# Mutations in an antibody Fv against replication restart protein PriB

The target is PriB from Neisseria meningitidis serogroup C: MGFNNLVSLAALIEKVFPIRYTPAGISVLDIILKHESWQKENGQQCFVQLEIPARILGRQAEEWQYRQGVYVHVEGFLAQKSRRSLMPMLRIQNIKEYKG

The starting Fv, with heavy and light chains each numbered sequentially: VH: EVQLVESGGGLVQPGGSLRLSCAASGFTFSSFHMNWVRQAPGKGLEWVGEIEKSSNGYTTHYAESVKGRFTISRDDSKNSLYLQMNSLKTEDTAVYYCARLPEVPLSDSEKELESAPWGQGTTVTVSS VL: DIVMTQTPLSLSVTPGQPASISCKSSQSRYASMFDYYLNWVLQKPGQSPQRLIYEADNRYSGVPDRFSGSGSGTDFTLKISRVEAEDVGVYYCMQTASLPTFGQGTKLEIK

All structures and effects described here are computational predictions, not measurements.

## Heavy E103L/P105T and light T96E

Heavy E103L/P105T with light T96E is predicted to impair binding, so the starting Fv remains the working design. In CDR-H3, L103 gains contact with target Y21 and P23, while T105 loses the proline's packing against P23. Light E96 forms a salt bridge to target R20, but light Y36 loses its hydrogen bonds to R20 and K81. These losses may outweigh the gains.

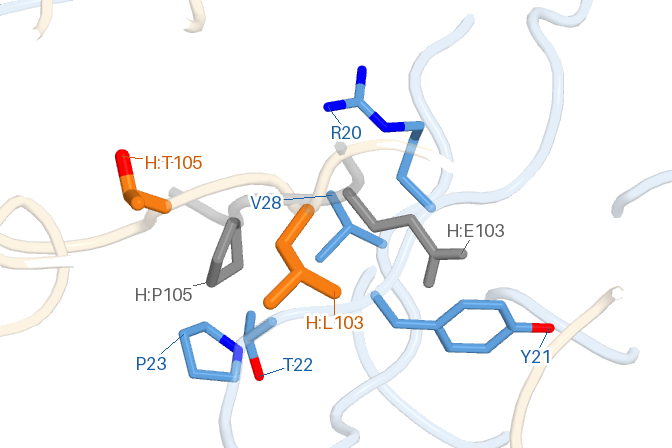
Heavy E103L/P105T near target R20, Y21 and P23, with old side chains gray, new ones orange and target residues blue. In every panel, a dashed line is a polar contact in that particular model; a bond that most other predictions lack is treated as absent in the text.

## Heavy L113G and light M33L/Y37M

Predicted affinity falls sharply with heavy L113G and light M33L/Y37M, and the variant is dropped. Glycine removes a CDR-H3 contact with target P23. In CDR-L1, L33 leaves target F17, D30 and P53, while M37 loses the ring that lay against F17 and R20. The whole pose shifts, further obscuring each mutation's share.

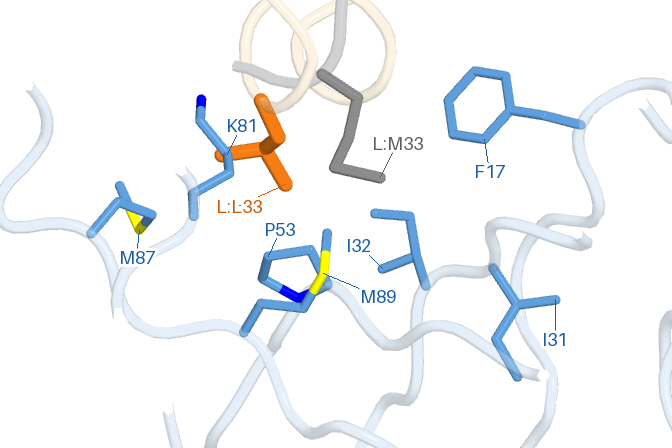
Light M33L among target F17, I32, P53, K81 and M87.

## Heavy H33W and light D57Q

The calculation favors heavy H33W with light D57Q, and both enter the working design. Like histidine, the CDR-H1 tryptophan rests against target I19 and Y21 and hydrogen-bonds to Y21. In CDR-L2, glutamine exchanges a salt bridge with target R84 for a hydrogen bond and close packing. Either the larger ring or the new fit against R84 could be responsible.

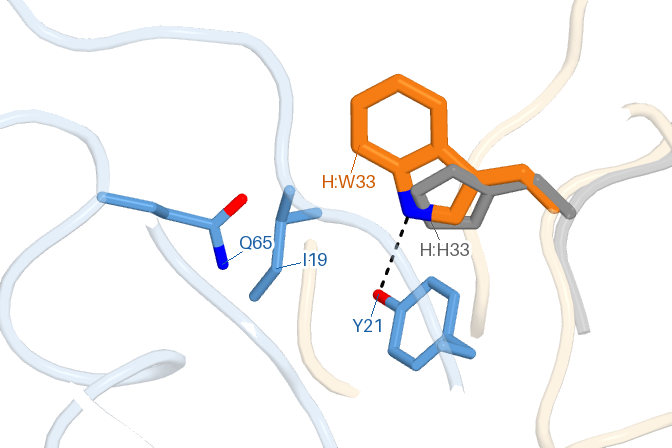
Heavy H33W beside target I19, Y21 and Q65.

## Light Y30I/Y37W/Q57S

With light Y30I/Y37W/Q57S, predicted binding is much weaker, and the working design stands. The replaced residues hydrogen-bonded to target E14, D30 and R84, respectively. The variant cannot be placed reliably on PriB, so its contacts offer no explanation.

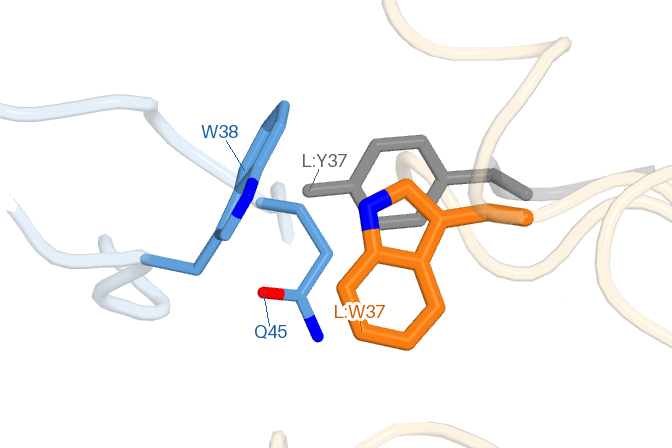
Light Y37W near target W38 and Q45, with the previous binder superimposed on the new pose.

## Light S32I/Y36A/Q57D

Light S32I/Y36A/Q57D is predicted to be harmful and is set aside. The isoleucine reaches target I32 and P53 but lacks serine's backbone hydrogen bond to K81, and the aspartate restores the salt bridge to target R84. Alanine keeps the backbone bond to target R20 while giving up tyrosine's contacts with D30, K81 and M89. Losing that ring is a plausible cost, though it is not tested alone.

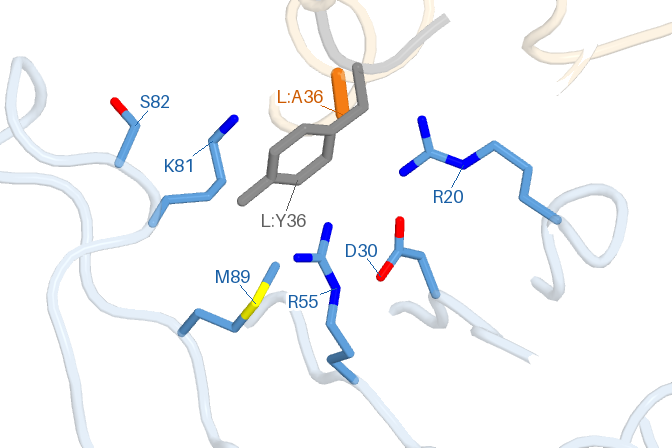
Light Y36A with target R20, D30, K81 and M89.

## Light Y37F

Light Y37F is predicted to be harmless, but brings no gain and is not adopted. Phenylalanine preserves the packing against target F17 and R20 and loses the hydrogen bond to D30. The hydroxyl therefore appears dispensable while the ring remains.

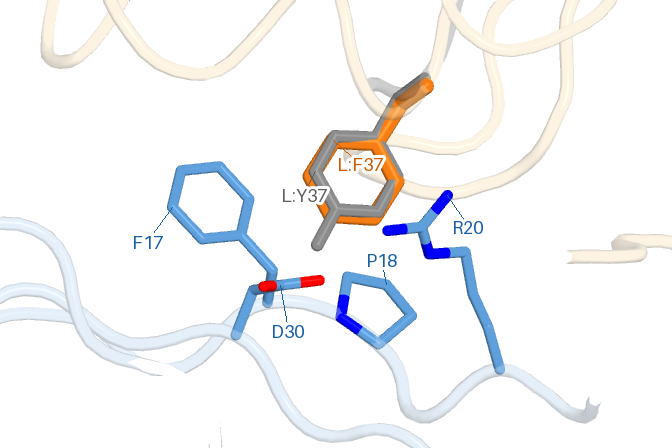
Light Y37F beside target F17, R20 and D30.

## Light M33Y

On its own, light M33Y is predicted to impair binding severely, so methionine stays. Its flexible side chain lies among target F17, D30, I32, P53, K81 and M89. Tyrosine retains only I32 and P53 of these and adds M87, while neighboring light S32 loses its hold on target K81 and M87. The site probably cannot accommodate a broad, rigid ring.

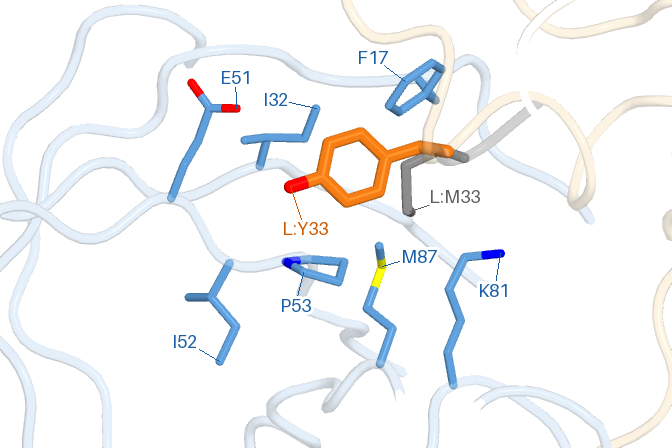
Light M33Y among target F17, I32, P53 and M87.

## Heavy W33H/G57S and light Y36N

Predicted affinity hardly moves with heavy W33H/G57S and light Y36N, leaving the working design unchanged. Heavy H33 contacts only target Y21, and heavy position 57 has no stable partner before or after. Light N36 keeps the backbone bond to target R20 and still engages K81, suggesting that a smaller polar residue can do part of tyrosine's job.

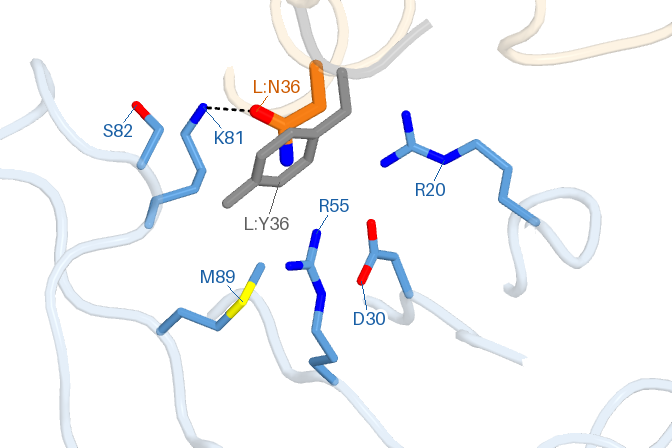
Light Y36N with target R20, D30, K81 and M89.

## Heavy E103Q

Heavy E103Q is neutral in the calculation and is not carried forward. This CDR-H3 residue stays against target P23 but loses T22. The glutamate had no salt bridge to the target, which may explain why its charge matters little.

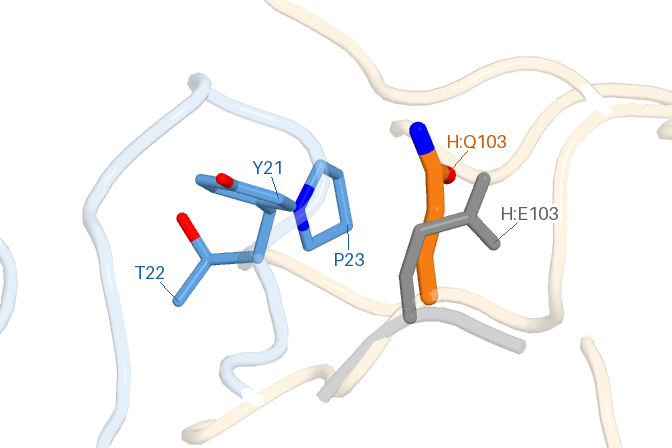
Heavy E103Q alongside target Y21, T22 and P23.

## Light D35Q/Q57E

Light D35Q/Q57E is strongly disfavored by the calculation and is discarded. Light Q35 still contacts target K81 but cannot form aspartate's salt bridge. Light E57 leaves target R84 and hydrogen-bonds to S82. The lost charge pair with K81 may be costly, although its effect cannot be separated from the departure from R84.

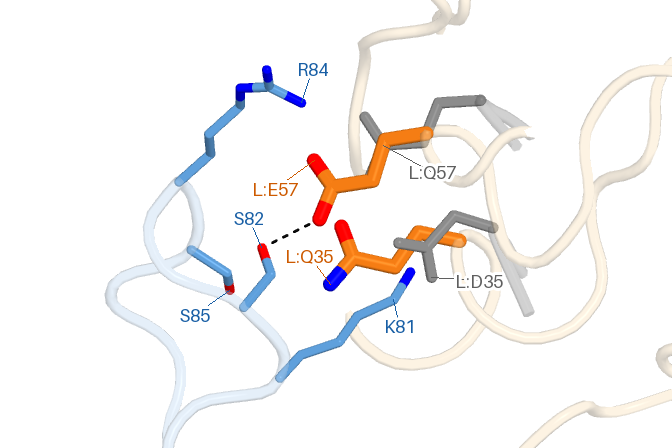
Light D35Q/Q57E near target K81, S82 and R84.

## Light Y36W

Predicted binding is weaker with light Y36W, and tyrosine is retained. Tryptophan covers the same target residues and also reaches R55, but loses the hydrogen bond to the K81 backbone. Light S32 also loses its bond to target K81. Extra bulk seems to disturb the fit beside this target loop.

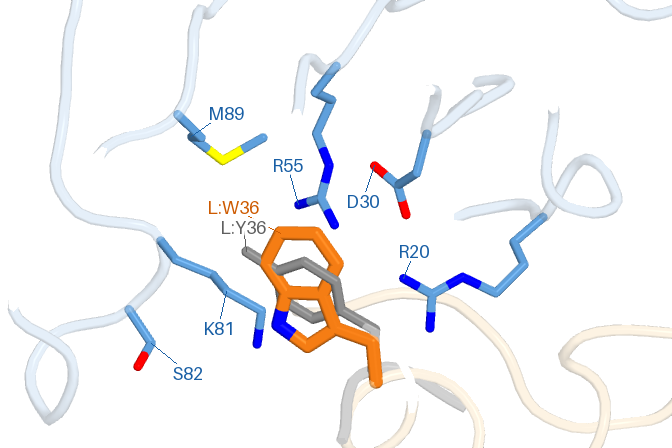
Light Y36W among target R20, D30, R55, K81 and M89.

## Light Q57E/T96Y/A97I

Predicted affinity falls slightly with light Q57E/T96Y/A97I, which is not kept. Here the glutamate does form a salt bridge with target R84. In CDR-L3, Y96 reaches target R20, and I97 contacts F17 as alanine did. Light Y30 loses packing against target E14, but the contacts do not clearly explain the small decline.

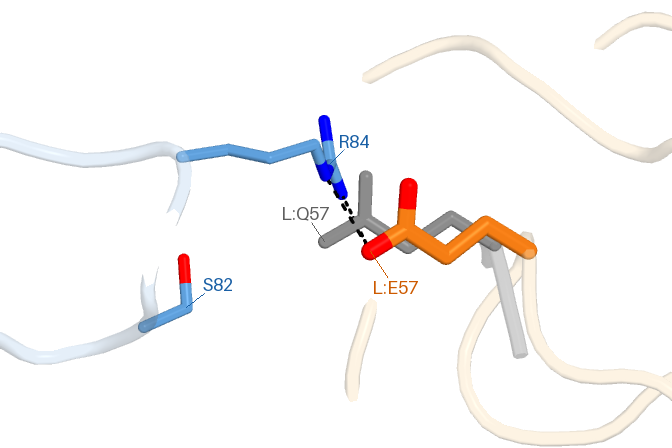
Light Q57E beside target S82 and R84.

## Heavy S31N/W33E/E52K

Heavy S31N/W33E/E52K is predicted to improve binding slightly and becomes the working design. In CDR-H1, N31 meets target G25, while E33 stays against Y21 but loses tryptophan's hydrogen bond and its contact with I19. In CDR-H2, K52 gives up a hydrogen bond to target Y66 and lies against I19. Lysine may thus cover surface that tryptophan vacates, though no mutation can be credited individually.

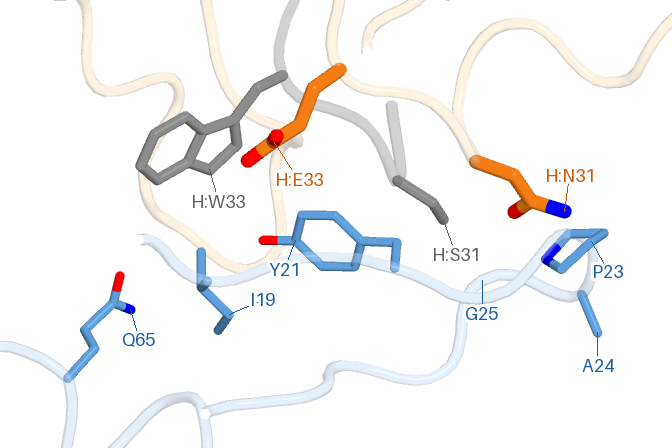
Heavy S31N/W33E near target I19, Y21 and G25.

## Heavy T59M and light Y36E/Y37K

Heavy T59M with light Y36E/Y37K is predicted to be very harmful and is rejected. Heavy position 59 only grazes target Y66 in either form. Light E36 forms salt bridges with target R55 and K81 but loses M89. Light K37 pairs with target D30 while sitting close to the positive R20. Repulsion and the cost of burying charges in place of aromatic rings probably outweigh the new salt bridges.

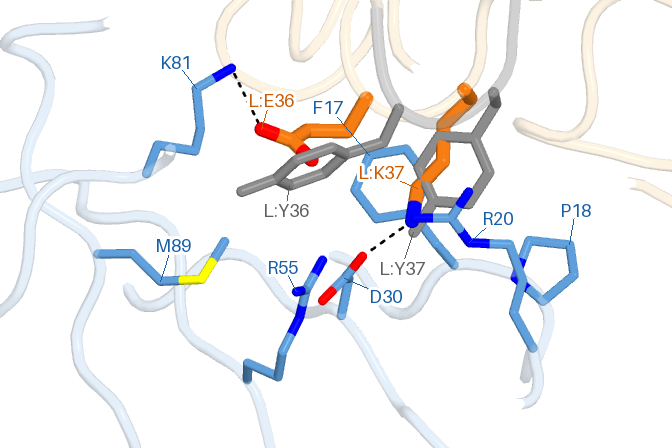
Light Y36E/Y37K among target R20, D30, R55 and K81.

## Heavy P102Q

Predicted affinity rises with heavy P102Q, which joins the working design. Proline made no stable target contact, whereas Q102 forms a main-chain hydrogen bond with the backbone of target Y21. Heavy P105 and E110 also gain packing against target P23 and T22, respectively. Proline lacks an amide hydrogen and restricts the chain, so the benefit may come more from freeing the CDR-H3 backbone than from glutamine's side chain.

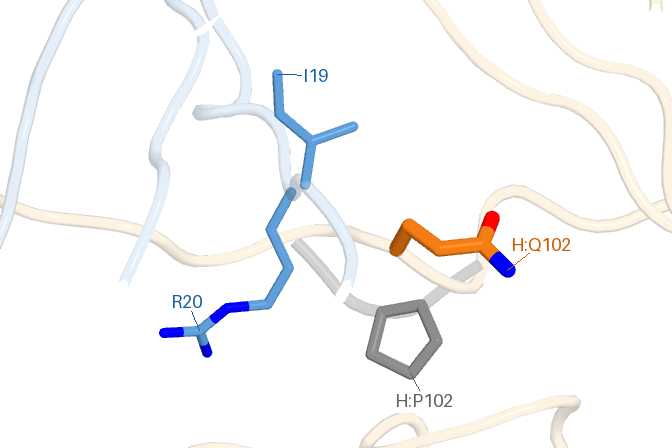
Heavy P102Q near target I19 and R20.

## Heavy L106F and light S98W

The calculation disfavors heavy L106F with light S98W, and neither is kept. The CDR-H3 leucine sat against target T22 and L57, whereas phenylalanine only skims T22, P23 and A24. Heavy E103, P105 and E110 lose packing nearby. Light W98 reaches target K15, apparently without making up for the altered CDR-H3 fit.

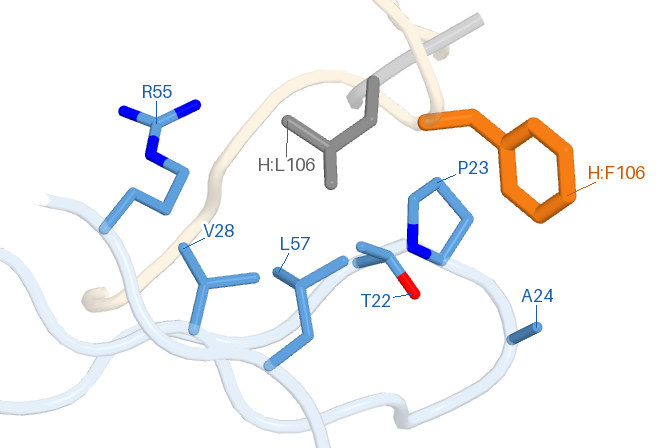
Heavy L106F with target T22, P23, A24 and L57.

## Heavy K53N/S115I and light M33I

Predicted binding is essentially unchanged by heavy K53N/S115I with light M33I, so the working design stands. Heavy N53 stays against target Y21 without the salt bridge to E62, and heavy position 115 still has no stable contact. Light I33 preserves methionine's contacts and adds target K81, suggesting that this aliphatic shape also fits.

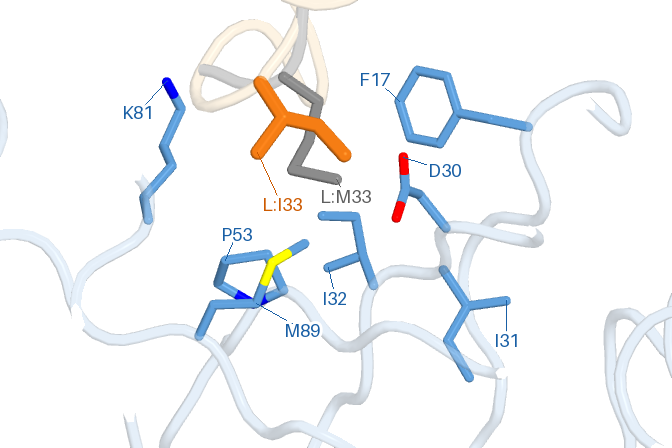
Light M33I among target F17, D30, I32, P53 and K81.

## Heavy N31S/Q102P and light Q57D

The reversions heavy N31S/Q102P and light Q57D are predicted to impair binding and are not adopted. Heavy position 31 is peripheral either way, and light D57 regains its salt bridge to target R84. Proline removes the backbone bond to target Y21, a likely contributor given the effect of heavy P102Q alone.

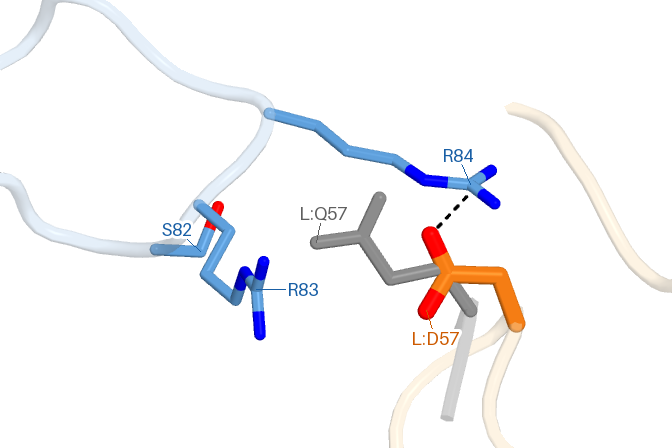
Light Q57D beside target S82, R83 and R84.

## Heavy S31N/H33E/E52K/P102Q and light D57Q

The best design overall carries heavy S31N/H33E/E52K/P102Q and light D57Q. Its interface is modelled with confidence, and its predicted binding is much stronger than that of the starting Fv.

Its sequence is: VH: EVQLVESGGGLVQPGGSLRLSCAASGFTFSNFEMNWVRQAPGKGLEWVGEIKKSSNGYTTHYAESVKGRFTISRDDSKNSLYLQMNSLKTEDTAVYYCARLQEVPLSDSEKELESAPWGQGTTVTVSS VL: DIVMTQTPLSLSVTPGQPASISCKSSQSRYASMFDYYLNWVLQKPGQSPQRLIYEAQNRYSGVPDRFSGSGSGTDFTLKISRVEAEDVGVYYCMQTASLPTFGQGTKLEIK

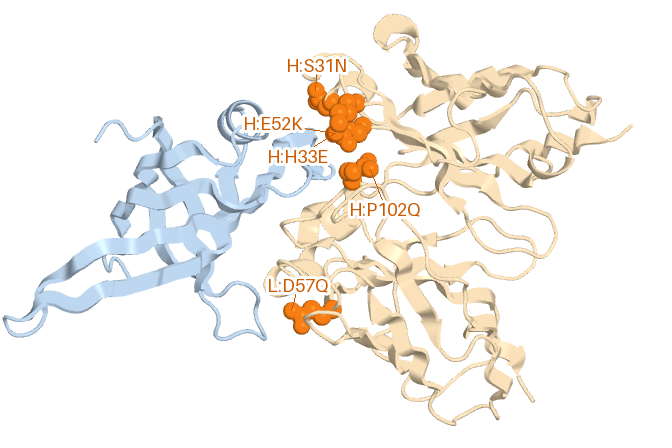
The final complex, with PriB pale blue, the Fv pale orange and side chains that differ from the start as orange spheres.

On the heavy chain, the predictions favor a CDR-H3 whose backbone can pair with target Y21 through positions 102 and 104, with glutamine preferred to proline at 102. Heavy F32, P105 and L106 supply nonpolar contacts around target Y21, T22 and P23, and phenylalanine at heavy 106 appears to fit less well. Heavy 33 seems to accept varied side chains, and heavy 103 needs no charge.

On the light chain, CDR-L1 carries much of the interface. The calculation favors methionine at 33, against target F17, I32 and P53. Isoleucine appears tolerated there, tyrosine is strongly disfavored, and leucine is doubtful. Light 37 suits tyrosine or phenylalanine against target F17 and R20, and light 36 suits tyrosine over tryptophan. Combined variants suggest keeping aspartate at light 35 for target K81 and neutral glutamine at light 57 for target R84. The changes to avoid are larger side chains at light 33 or 36, and charges replacing both tyrosines at 36 and 37, even when these create salt bridges.